Client: What chemical problem does this site on a eukaryotic ABM domain-containing protein pose for a nanobody?

Consultant: It mixes exposed nonpolar side chains with acidic and basic ones. A binder must cover the greasy patches without burying charges that have no partner. All structures and outcomes here are computed, not measured.

Client: The target sequence is: MVYTLTVHLYANEDPESIPRIKAKLIEASRVYKQDKETVDWIVMQDVHDPRAFTIVERFEQESSQKYHLENPYWKTFDPYVVPLLGKPMDLRRHEELDISKEVKVPA

The starting nanobody is: EVQLVESGGGLVQAGGSLRLSCAASGSISSDNLMGWYRQAPGKQRVVVASITSEGSTAYSNSVKGRFTISRDNAKNTVYLQMNSLKPEDTAVYYCWLLSPDHYWYWGQGTQVTVSS

Consultant: Numbering is sequential along each chain, not by an antibody scheme. The binder's CDR3 reaches target L69, W74, D78, V82, L91 and R93, while its other loops and framework meet the stretch from W74 to P88. Each variant is compared with the parent sequence, meaning the best design so far.

Client: Binder D101, in CDR3, touches target L69 and hydrogen-bonds through its backbone to R93. Would D101S hurt the grip?

Consultant: No, predicted binding holds steady. Serine keeps both contacts, so the acidic group seems dispensable. The parent sequence stays.

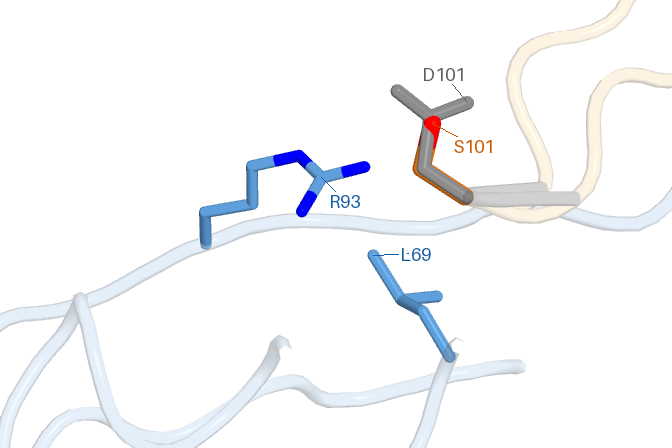
D101S beside target L69 and R93, with the old side chain gray, the new one orange and target residues blue. Only one of the repeated predictions is pictured each time, with dashes for its possible hydrogen bonds; some don't hold up in repeat predictions, and the text doesn't count them.

Client: In CDR2, E54 forms a salt bridge with target K75, and in CDR3, P100 rests on W74. Does the binder attach better with E54F, P100K and D101S together?

Consultant: Yes, it is predicted to, and this becomes the parent sequence. F54 lies against target W74 and K75. K100 touches L69 and W74 and hydrogen-bonds to the L69 backbone, while S101 behaves as before. Broader coverage around W74 may outweigh the lost salt bridge, though no single mutation can take the credit.

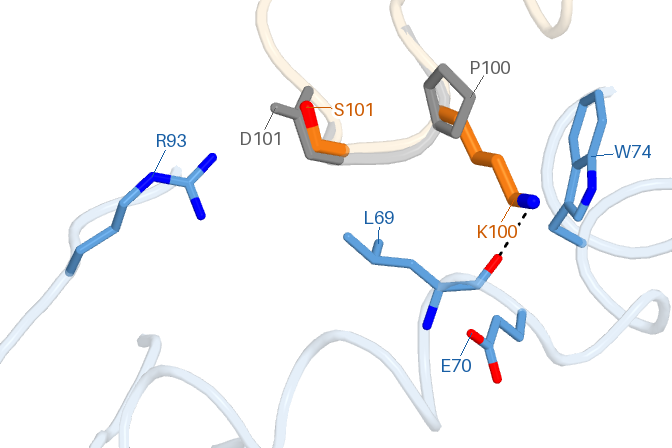
D101S and P100K near target L69, E70, W74 and R93.

Client: Binder N32, in CDR1, only grazes target W74. Does N32Q bind more tightly?

Consultant: No, predicted binding is weaker, so it is dropped. Glutamine finds no lasting partner on the target. So small a contact change does not explain the decline.

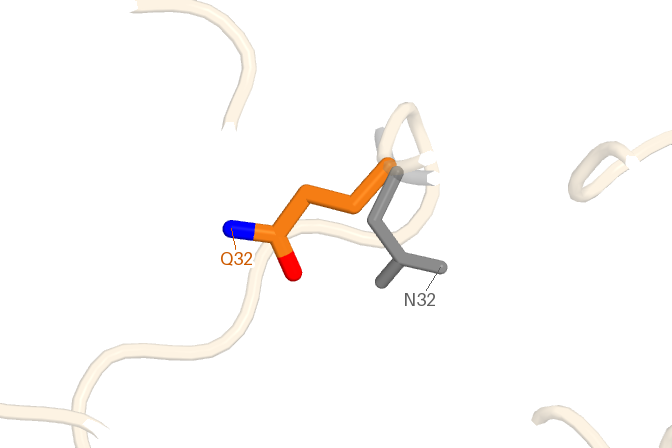
N32Q, with no target residue close enough to be drawn.

Client: Binder Y103, in CDR3, lies against target R93 and hydrogen-bonds to it. Is Y103L worth synthesizing with F54L and K100Y, which alter the residues covering W74?

Consultant: No, it is expected to bind worse. L54 loses steady contact, Y100 keeps W74 but gives up L69, and L103 scarcely reaches R93. Binder D31 gains a salt bridge to K75, apparently too little to offset the lost packing and hydrogen bonds.

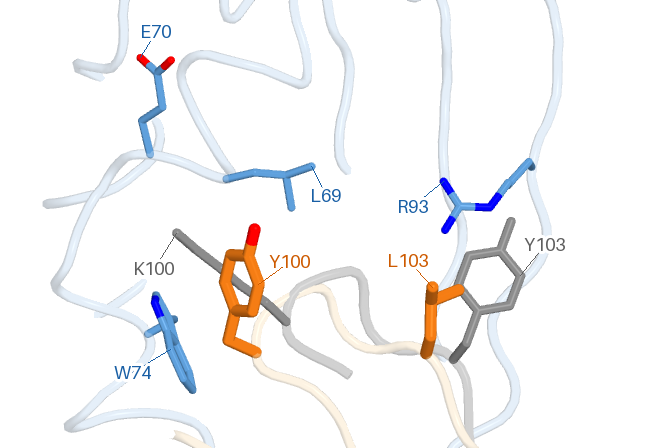
K100Y and Y103L near target L69, E70, W74 and R93.

Client: Binder D31, in CDR1, touches target W74, and L98, in CDR3, brushes D78, V82 and M89. What would you anticipate from D31N and L98I, with Y103W at the R93 contact?

Consultant: A decline in predicted binding. N31 still touches W74, I98 settles on V82, and W103 lies against R93 without the hydrogen bond. Losing that bond or the charge at 31 could matter, but the effects are not separable.

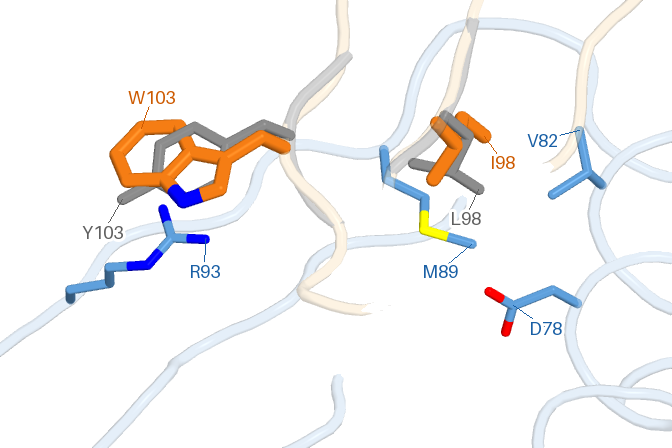
L98I and Y103W among target D78, V82, M89 and R93.

Client: Does affinity improve if D31N and L98I are paired with Y103I instead?

Consultant: No, computed affinity again falls below that of the parent sequence. N31 keeps W74, but I98 and I103 make only glancing contact with V82 and R93. The shared mutations could be responsible in both variants, and neither is kept.

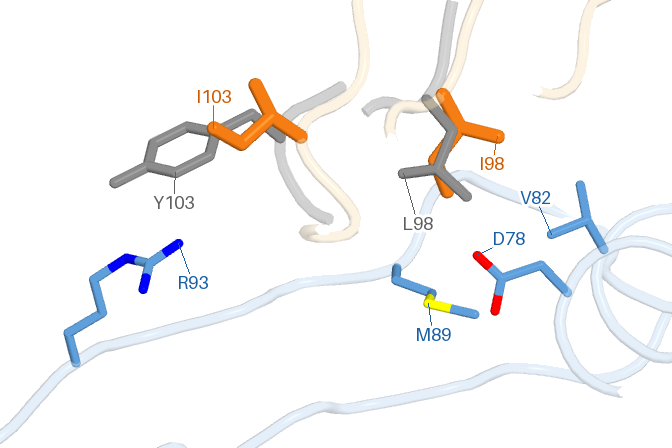
L98I and Y103I among target D78, V82, M89 and R93.

Client: Binder S53, in CDR2, just skims target W74. Would S53D hurt the grip?

Consultant: No, modelled binding stays level. Aspartate is just as peripheral, which probably lets its charge remain in water. The parent sequence keeps serine.

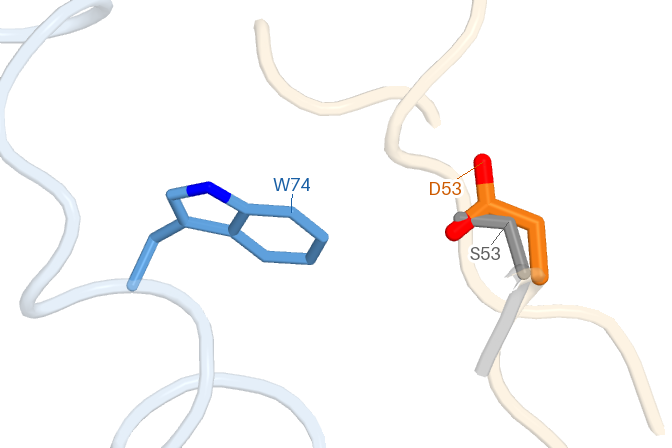
S53D near target W74.

Client: Binder W104, in CDR3, covers target V82, P88 and M89. Does W104Y attach better?

Consultant: No, it is predicted to attach about as before, so W104 stays. Tyrosine gives up V82 but retains P88 and M89, suggesting that a smaller aromatic ring suffices on this nonpolar patch.

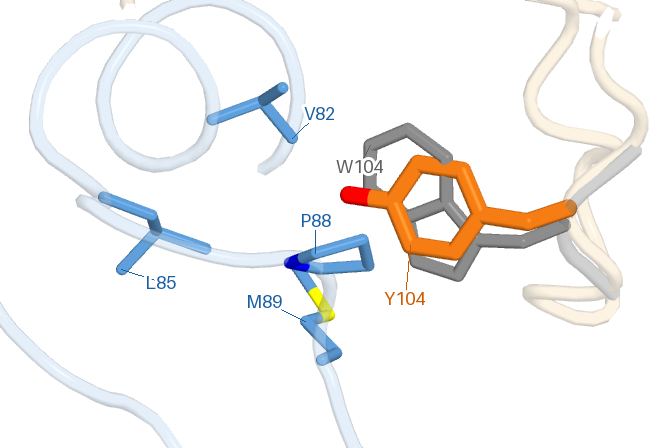
W104Y beside target V82, L85, P88 and M89.

Client: Binder H102, in CDR3, hydrogen-bonds to target D78 and also touches M89 and L91. Does H102Y bind more tightly when F54L and K100M alter the contacts around W74?

Consultant: No, predicted binding is far weaker. No reliable pose emerges, so new contacts cannot be described. Tyrosine may be too long for the histidine's place, but the other mutations could also contribute.

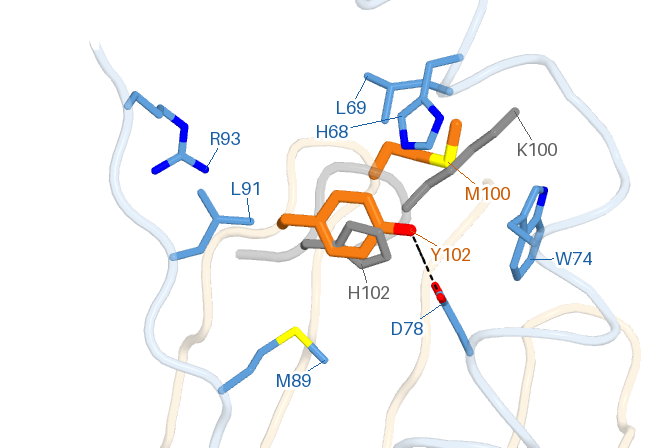
H102Y and K100M with target H68, L69, W74, D78, M89, L91 and R93.

Client: Binder S50 and A58, in CDR2, lightly touch target P79 and P83. Is a variant with S50L, A58P and the R93-facing Y103L worth making?

Consultant: Probably not, as predicted binding looks unchanged. L50 covers P79, V82 and P83, P58 grazes P79, and L103 loses the hydrogen bond to R93. New nonpolar packing may balance that loss, or neither may matter much. The parent sequence stays.

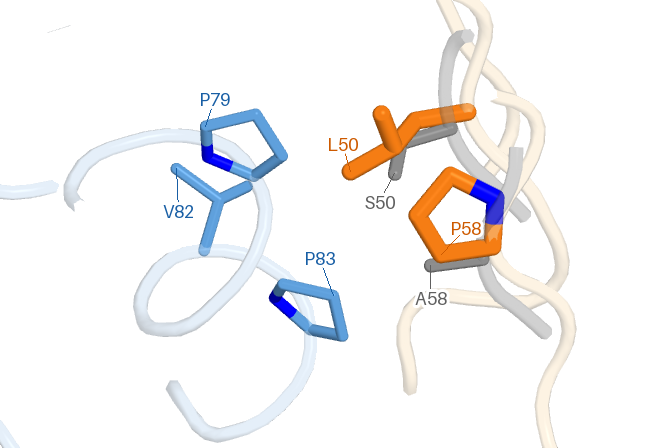
S50L and A58P near target P79, V82 and P83.

Client: What would you anticipate from S50I and S53F at those marginal CDR2 contacts, plus H102L at the bond to target D78?

Consultant: A large predicted decline, with no trustworthy pose. Leucine cannot make histidine's side-chain hydrogen bond, which is one possible cause, although the bulkier CDR2 residues might also interfere.

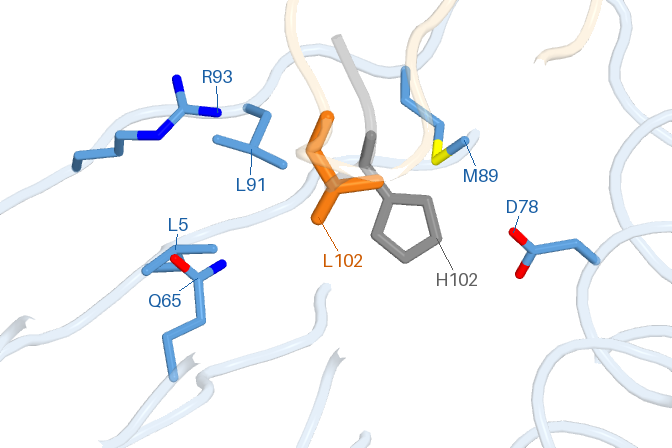
H102L with target L5, Q65, D78, M89, L91 and R93.

Client: Binder S99, in CDR3, has no persistent contact with the target. Does S99H improve affinity?

Consultant: Yes, predicted affinity improves greatly, making this the parent sequence. H99 rests against target W74, and the pose shifts. Binder D31 forms a salt bridge with K75 and framework Y37 reaches K87, while F54 leaves W74 and K75, and V47 leaves P83. The added ring probably suits the tryptophan, but the gain may owe as much to the repositioning.

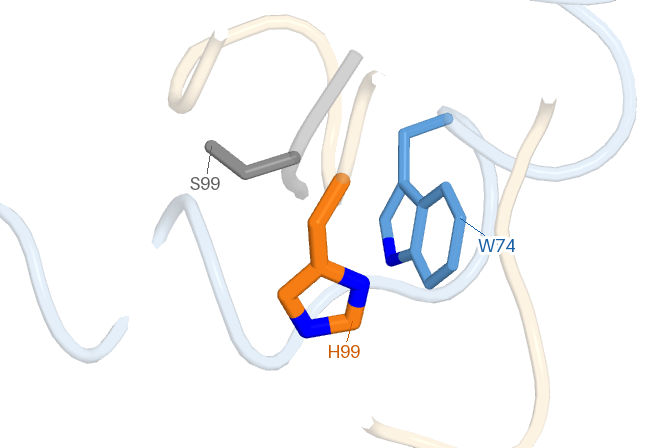
S99H beside target W74.

Client: Now binder L98 touches target D78, K100 touches L69 and W74, and S101 hydrogen-bonds to D78 through side chain and backbone. Would L98F, K100R and S101R hurt the grip?

Consultant: Yes, they are predicted to weaken it sharply. F98 spreads over D78, V82 and M89, but R100 only brushes L69, and R101 touches L69 without bonding to D78. The D31 salt bridge also goes. Together, the larger side chains may unseat the loop.

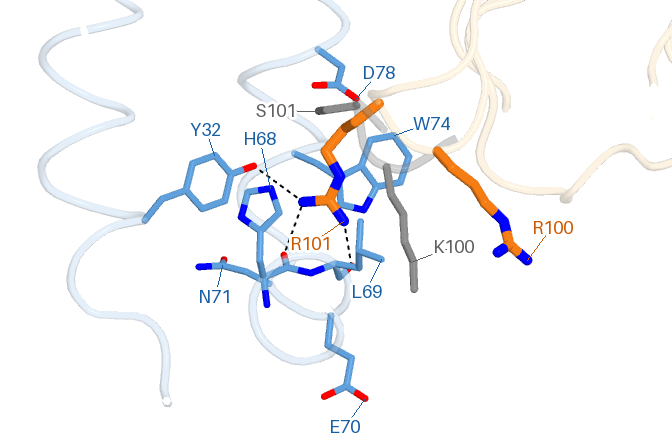
S101R and K100R near target H68, L69, W74 and D78.

Client: Binder T52, in CDR2, sits on target P79. Does T52L attach better?

Consultant: No, it attaches less well in the model, so threonine stays. Leucine reaches W74 as well as P79, but binder D31 loses K75 and L33 loses V82. The extra bulk may nudge the binder out of its favored position.

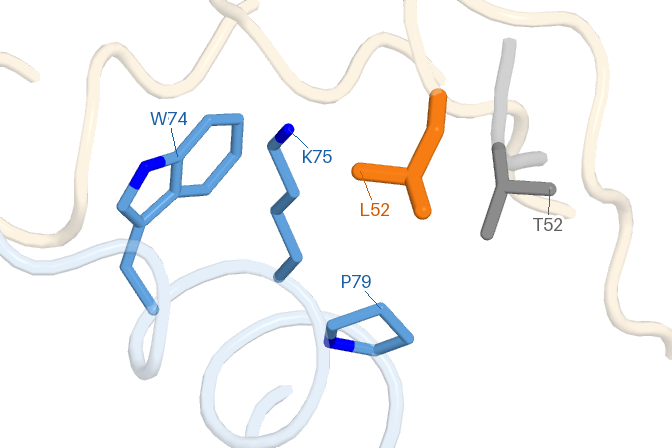
T52L near target W74, K75 and P79.

Client: In this pose, binder H102 hydrogen-bonds to target E57 and H68, touches L69 and L91, and bonds through its backbone to R93. Does H102N bind more tightly?

Consultant: No, predicted binding is much weaker. Asparagine keeps L69 and the backbone bond, and hydrogen-bonds to Q65 and R93, but loses E57, H68 and L91. Binder H99 also leaves W74. Polarity alone seems insufficient here, as histidine's ring both fills the space and reaches its partners.

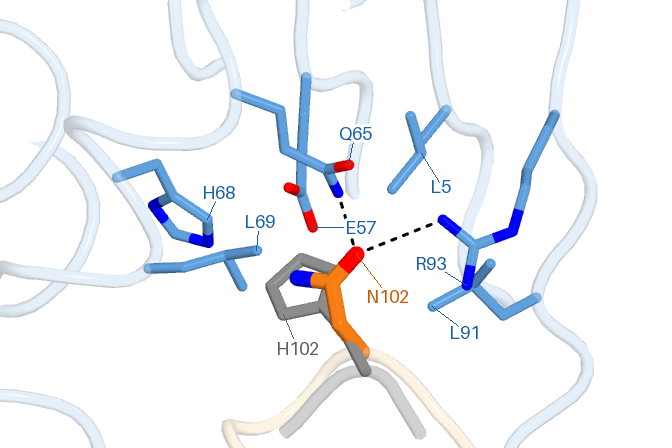
H102N among target E57, Q65, H68, L69, L91 and R93.

Client: Binder Y103 now lies against target L69. Is Y103S worth synthesizing?

Consultant: No, it is expected to bind far worse. Serine hydrogen-bonds to R93 but no longer covers L69, and the binder loses its D31–K75 and Y37–K87 contacts. Bulk at 103 probably supports this pose, and a small polar group is no substitute.

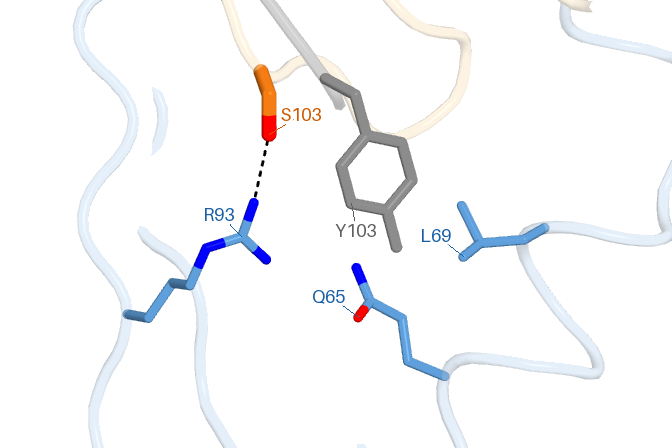
Y103S near target Q65, L69 and R93.

Client: Which design comes out best overall?

Consultant: The one carrying E54F, S99H, P100K and D101S. It is predicted to bind far better than the start, with moderate confidence in the interface.

Its sequence is: EVQLVESGGGLVQAGGSLRLSCAASGSISSDNLMGWYRQAPGKQRVVVASITSFGSTAYSNSVKGRFTISRDNAKNTVYLQMNSLKPEDTAVYYCWLLHKSHYWYWGQGTQVTVSS

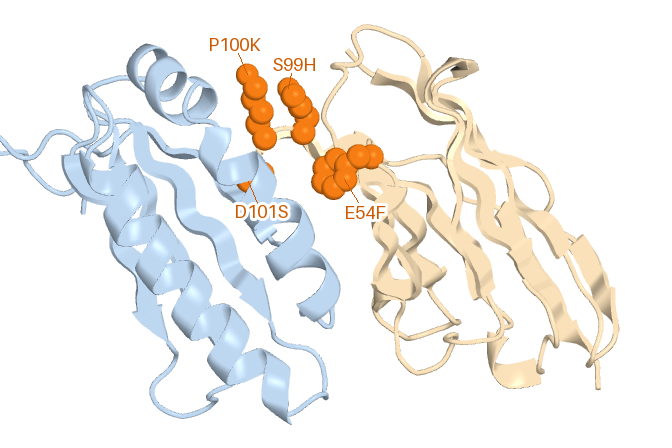
The final complex, with the target pale blue, the binder pale orange and side chains that differ from the start as orange spheres.

Client: What does this target want from a binder?

Consultant: The predictions favor a closely fitted CDR3, with histidine at 99 against target W74 and histidine at 102 bonding to E57 and H68. Tyrosine at 103 covers L69. Lysine at 100, spanning L69 and W74, and serine at 101, bonding to D78, fit this pose, though neither has shown a gain alone.

Around that loop, binder D31 pairs with target K75, while L33, W96, W104 and framework Y37 and W106 cover the nonpolar surface from P79 to M89. Aspartate at 53 and tyrosine at 104 appear tolerated, at least before the pose shifts.

The predictions argue against replacing H102, shrinking Y103 to serine, lengthening N32 or T52, or enlarging 98, 100 and 101 together. They favor an added contact only where the surrounding fit survives.